Student: The target is an HTH arsR-type domain-containing protein from Micrococcales, possibly just one domain of it: MDTVRIVDLTAIFAALANPKRRRILASLREPERHYQPNPGIDMREMGVCVSQVSAHLGVSAATASQFLAQLRDVGLLTSQRIGKFTYYQRNDQQVQAVADAVQSSI

The starting minibinder is: MDEDEEELDRLLAAIFKALLKAAKNSEGLDKDLLKEIAENLKEVFKENKSPEFEEMFKEFMEYVKEFSEE

Tutor: The structures and outcomes here are all computed predictions, not measurements.

Student: What is the expected effect of the binder mutations D9F/L33M?

Tutor: They are expected to enhance binding, and this candidate becomes the template. On helix 2, Leu33 only grazes the target's Ile6 and Thr10, whereas flexible Met33 settles against Val7 and Thr10. On helix 1, Phe9 gives up a salt bridge to the target's Arg22 and hardly reaches it. Binder Leu29 and Ile37 also pick up target Ile6 and Phe13, though Met56 loses Phe13. Better nonpolar packing may explain the gain, but neither mutation can take sole credit.

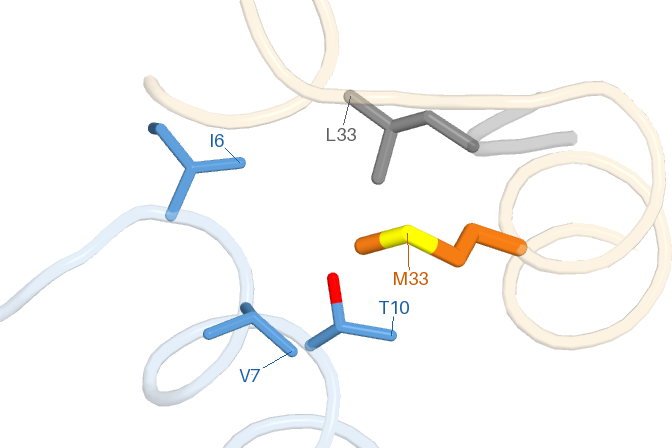
L33M beside target Ile6, Val7 and Thr10, with the old side chain gray, the new one orange and target residues blue. In every panel, a dashed line is a polar contact in that particular model; the discussion ignores those that don't recur across predictions.

Student: What consequence does L11V/E47K have for binding?

Tutor: Predicted binding becomes much weaker, so the template stays. Leu11 on helix 1 rests on the target's Val98 and Ala99, while shorter valine just brushes Val98. Glu47 on helix 2 lies against target Pro19, but lysine finds no stable partner. Binder Leu19 and Ile37 also lose the target's Phe13, suggesting that the hydrophobic interface loosens more widely.

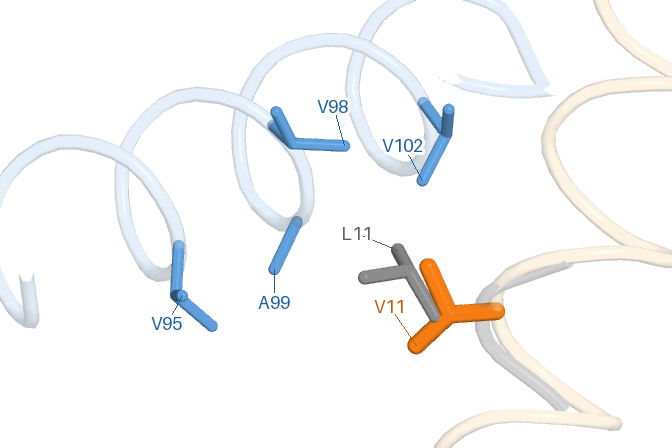
L11V with target Val95, Val98, Ala99 and Val102.

Student: Is binding stronger or weaker with A13I/E43I?

Tutor: Stronger, by prediction, and this is the new template. Position 13 on helix 1 makes no steady target contact with either side chain. Position 43 on helix 2 goes from no lasting contact to a light touch on the target's Ala17. These contacts do little to explain the gain.

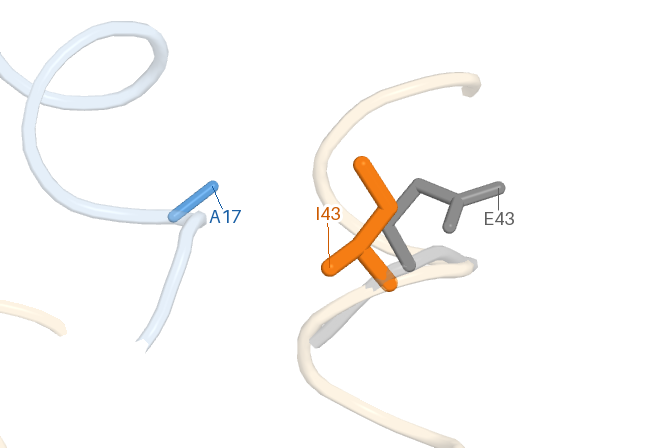
E43I beside target Ala17.

Student: What's the verdict on E5V/I15E?

Tutor: Very unfavourable, with far weaker predicted binding in a different pose. Ile15 on helix 1 sits among the target's Leu9, Phe13 and Val98, whereas Glu15 hydrogen-bonds to Ser105 instead. Position 5 shifts from target Arg23 and Ala26 to Arg22, Leu25 and Ala26. Burying a charge in a greasy patch is costly, which may drive the rearrangement.

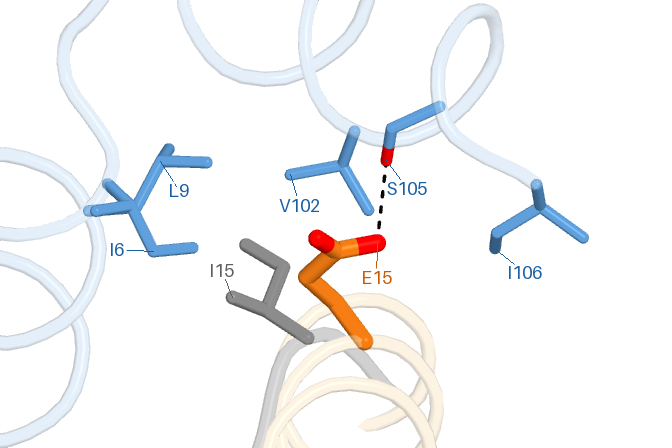
I15E, with the old binder laid onto the new pose, near target Leu9, Val102 and Ser105.

Student: What effect should I expect from M33Q/F67K?

Tutor: Essentially none is expected, and the template is kept. Gln33 only skims the target's Val7 and Thr10, where methionine packs, and binder Leu29 loses target Ile6. Position 67 on helix 3 stays clear of the target either way. The packing at 33 therefore seems dispensable, at least in this combination.

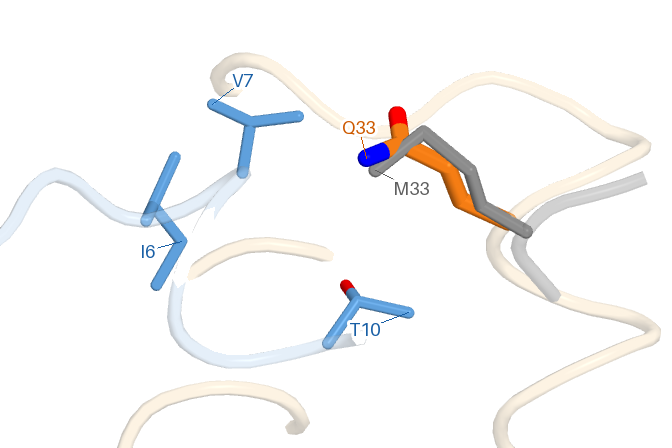
M33Q with target Ile6, Val7 and Thr10.

Student: What does D4N/N40Y do to binding?

Tutor: It becomes much weaker in the prediction. Asp4, early in helix 1, forms a salt bridge with the target's Arg29, which neutral asparagine reduces to a hydrogen bond. Asn40 on helix 2 fits against target Phe13, Ala14 and Ala17, but bulky tyrosine loses Ala17. Binder Leu12 and Glu47 also lose their packing and salt bridge, respectively, with target Arg22. Either mutation could be responsible.

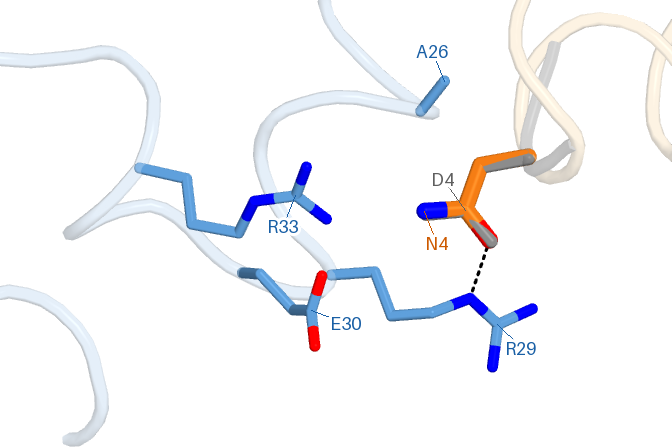
D4N with target Ala26, Arg29, Glu30 and Arg33.

Student: Stronger or weaker for A14L/N40L?

Tutor: Weaker, as modelled. Leu14 on helix 1 touches the target's Val102 just as alanine does, while Leu40 keeps target Phe13 and Ala14 but loses Ala17. Binder Lys21 gains a hydrogen bond to the backbone of target Ser105, yet Leu12, Met33 and Ile37 each lose a contact. Extra hydrophobic bulk apparently does not improve the fit.

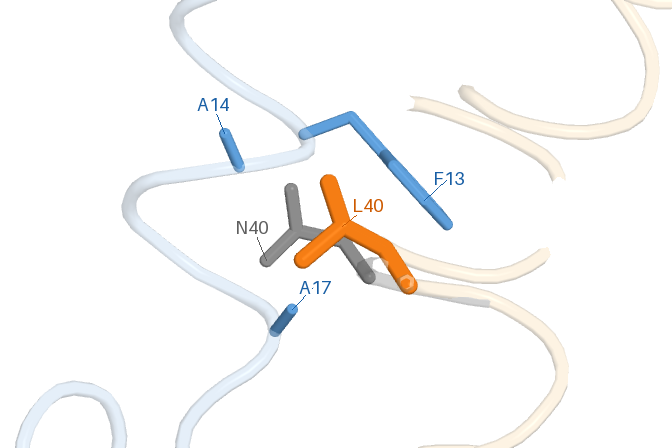
N40L with target Phe13, Ala14 and Ala17.

Student: And the verdict on N40E/L41M?

Tutor: Strongly unfavourable for predicted binding. Met41 preserves leucine's contact with the target's Phe13, but Glu40 loses Ala17, and binder Leu12 and Glu47 again let go of target Arg22. Aromatic, aliphatic and acidic replacements at 40 all miss Ala17. That suggests compact asparagine suits the spot, although each comes with a second mutation.

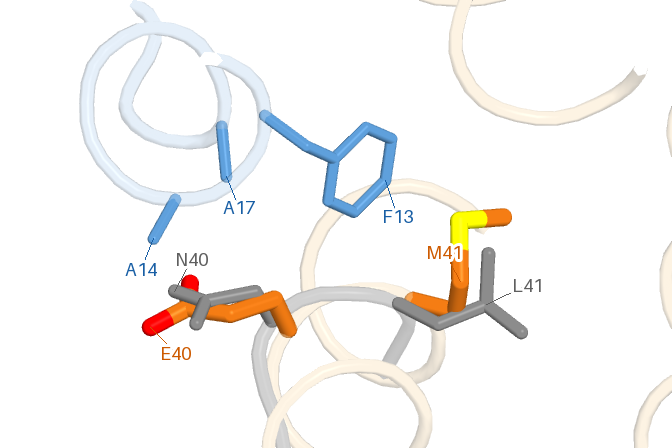
N40E/L41M with target Phe13, Ala14 and Ala17.

Student: How is D2I/I15R expected to affect binding?

Tutor: It is expected to diminish it greatly, and the pose changes. Arg15 abandons the target's Leu9, Phe13 and Val98 for Ser105. Position 2, in the opening loop, moves from the fringe of target His34 to Ala99 and Gln103. Both charges at 15 accompany a new pose, so this site probably needs a nonpolar side chain.

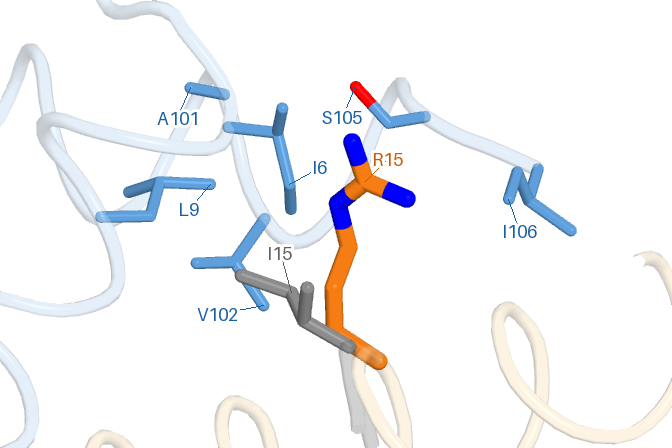
I15R, with the old binder laid onto the new pose, near target Leu9, Val102 and Ser105.

Student: What follows from L8P/L12I?

Tutor: Computed binding becomes far weaker. Leu8 covers the target's Arg22, Leu25 and Ala26; proline loses Leu25 and, lacking a backbone NH, may distort helix 1. Ile12 keeps target Phe13, Leu16 and Ala17 but misses Arg22, perhaps because it branches closer to the backbone. A new salt bridge from binder Glu7 to target Arg90 does not rescue the candidate.

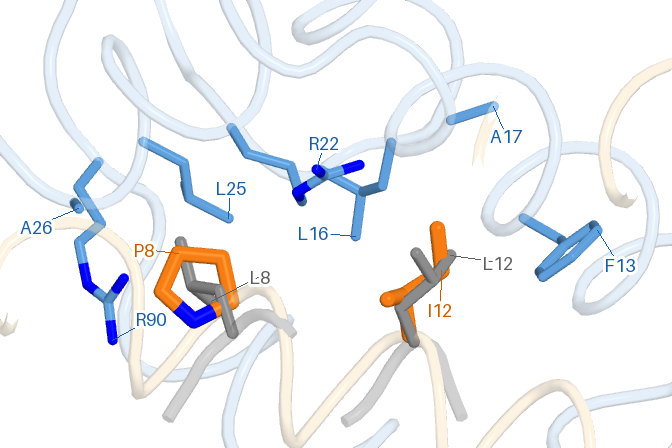
L8P/L12I with target Phe13, Leu16, Arg22, Leu25 and Ala26.

Student: Which word fits E5L/F9D, stronger or weaker?

Tutor: Weaker, and the predicted drop is large. Leu5 retains the target's Arg23 and Ala26 and adds Arg22. Asp9 restores the original salt bridge to Arg22, which Phe9 packs against in the template, while binder Leu12 loses target Ala17. The bridge is evidently not enough. Removing Glu5's charge beside these arginines may also hurt.

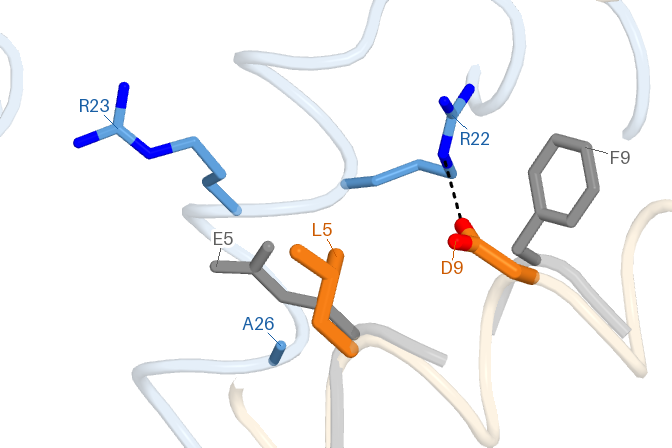
E5L/F9D with target Arg22, Arg23 and Ala26.

Student: What's the verdict on A22F/E47R?

Tutor: Very unfavourable, with binding predicted to fall sharply. Phe22, late in helix 1, finds only the target's Ile6, which alanine already touches. Arg47 loses glutamate's salt bridge to target Arg22 and has no steady contact. Binder Leu12, Leu19 and Leu29 lose contacts too. Charge repulsion is a plausible cause, consistent with the lysine candidate at 47, but crowding at 22 could contribute.

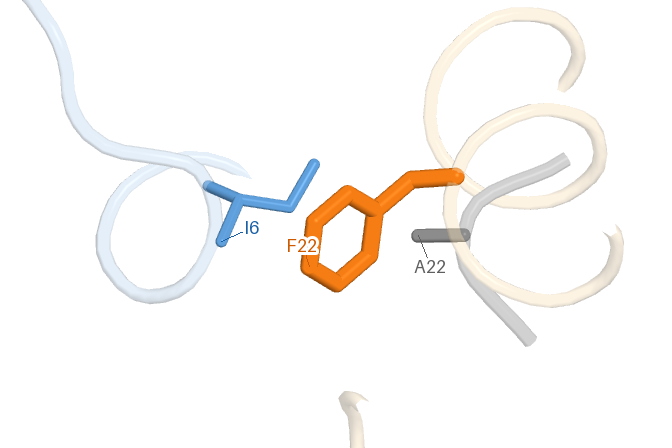
A22F beside target Ile6.

Student: What is the expected effect of L8F/I43R?

Tutor: Binding is expected to diminish greatly. Phe8 keeps leucine's partners and also reaches the target's Arg90 and Val95, while Arg43 loses the faint touch on Ala17. Binder Leu12 slips off target Arg22. The ring may disturb its neighbours, or the added positive charge may be unwelcome. A longer reach alone does not ensure a better design.

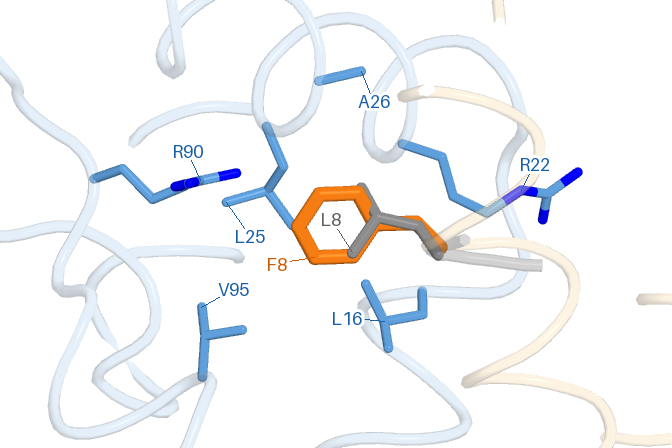
L8F with target Arg22, Leu25, Ala26, Arg90 and Val95.

Student: What consequence does F9A/F16K have?

Tutor: Modelled binding becomes much weaker. Ala9 scarcely reaches the target's Arg22. Lys16 on helix 1 still touches target Phe13, but swaps an aromatic partner for a charged one. Binder Leu12, Ala14 and Leu19 lose target Arg22, Val102 and Phe13 respectively, so the helix probably sits less snugly.

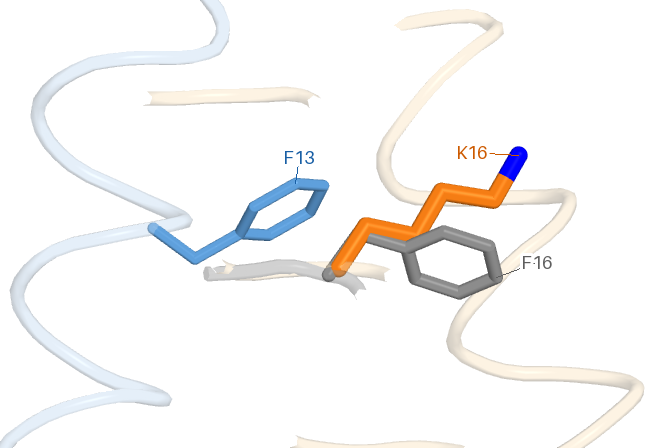
F16K beside target Phe13.

Student: Is E7P/L41V stronger or weaker?

Tutor: Neither; the prediction is about equal, and the template stays. Position 7 makes no steady target contact before or after, and Val41 keeps leucine's contact with the target's Phe13. Proline may be tolerated here because it lies early in helix 1 and removes no interface contact.

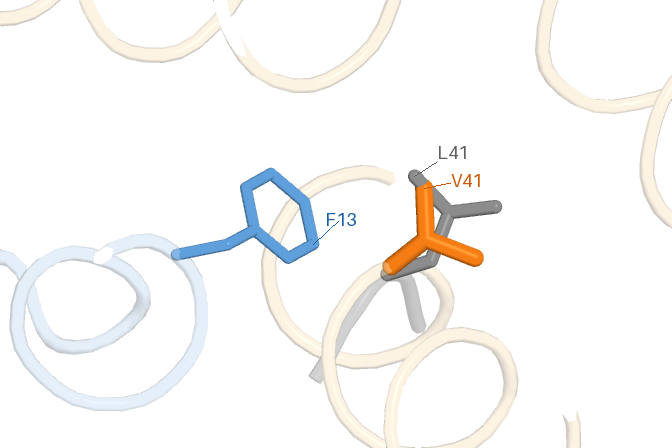
L41V beside target Phe13.

Student: Your verdict on L11N/L12N?

Tutor: Highly unfavourable in the prediction, with no reliable pose, so new contacts cannot be described. In the template, Leu11 covers the target's Val98 and Ala99, and Leu12 spans Phe13, Leu16, Ala17 and Arg22. Asparagine is similar in size but polar, so the pair likely strips away a central hydrophobic anchor.

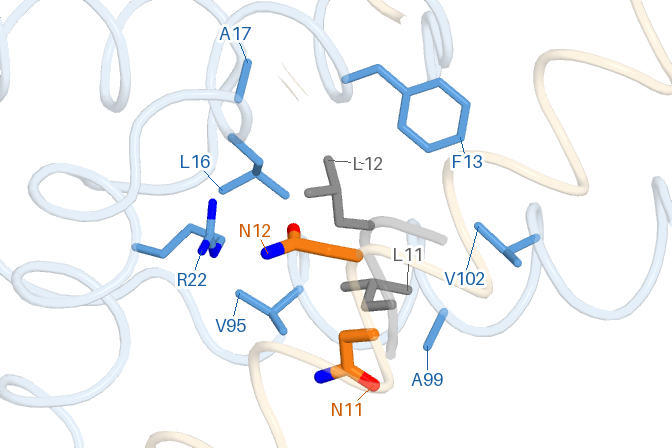
L11N/L12N with target Phe13, Leu16, Ala17, Arg22 and Ala99.

Student: What should I expect from D4F/G28W?

Tutor: Expect diminished binding. Phe4 lies against the target's Ala26, Arg29 and Glu30 but cannot form the salt bridge. In the loop after helix 1, Trp28 packs against target Ile6, which glycine only brushes, while binder Leu41 loses target Phe13. The added packing may not repay the lost charge pair or glycine's flexibility.

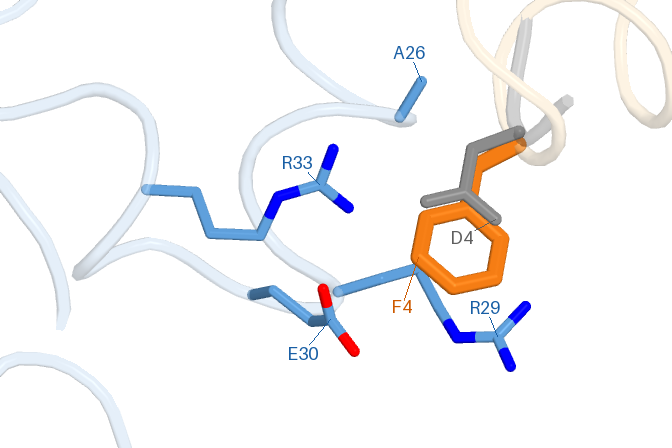
D4F with target Ala26, Arg29, Glu30 and Arg33.

Student: What happens to binding with D4N/I37Q?

Tutor: It is predicted to become far weaker, and no pose can be trusted. Asn4 removes the charge that pairs with the target's Arg29. Gln37 puts a polar group where isoleucine on helix 2 meets target Thr10 and Phe13. Both are plausible costs, and they cannot be separated.

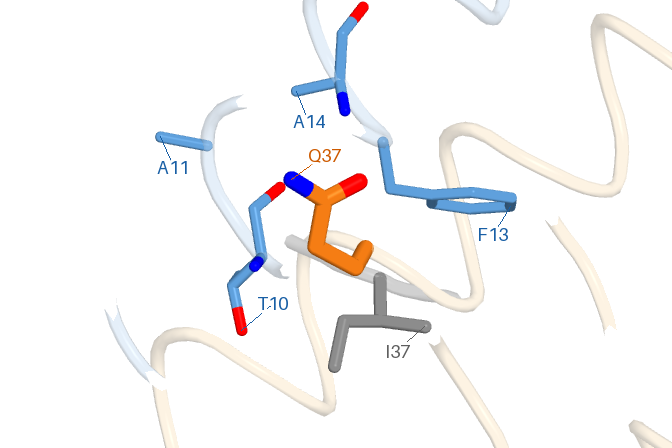
I37Q, with the variant laid onto the earlier design's pose, near target Thr10, Ala11, Phe13 and Ala14.

Student: Which design comes out best overall?

Tutor: The template carrying D9F/A13I/L33M/E43I, which has a confidently modelled interface and is predicted to bind far better than the start: MDEDEEELFRLLIAIFKALLKAAKNSEGLDKDMLKEIAENLKIVFKENKSPEFEEMFKEFMEYVKEFSEE

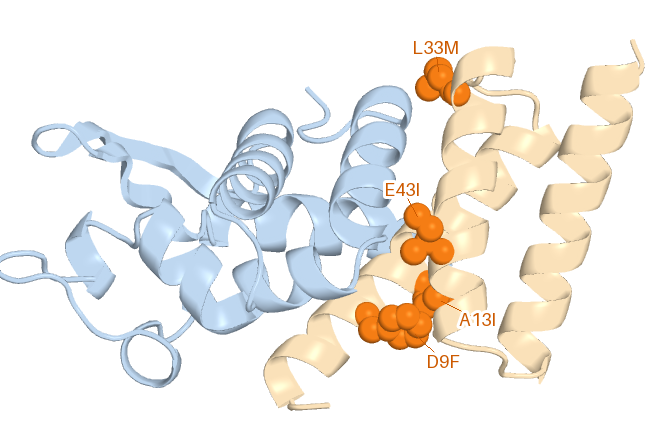
The final complex, with the target pale blue, the binder pale orange and side chains that differ from the start as orange spheres.

Student: So what does this target want from a binder?

Tutor: The predictions favor a closely fitted hydrophobic face, though paired mutations leave individual contributions uncertain. On helix 1, binder Leu8, Leu11, Leu12, Ile15, Phe16 and Leu19 cover the surface running from target Leu25 through Phe13 to Val98. Helix 2 adds nonpolar Ile37 and compact Asn40 around target Phe13, with leucine or valine at 41.

At the edges, they favor acidic Asp4 and Glu47 facing target Arg29 and Arg22, with Glu5 and Phe9 retained near Arg23 and Arg22. Binder positions 7, 33 and 67 look more forgiving. They argue against charges at 15 or 16, polar residues at 11, 12 or 37, positive charge at 43 or 47, proline at 8, and extra bulk at 8, 14, 22 or 40.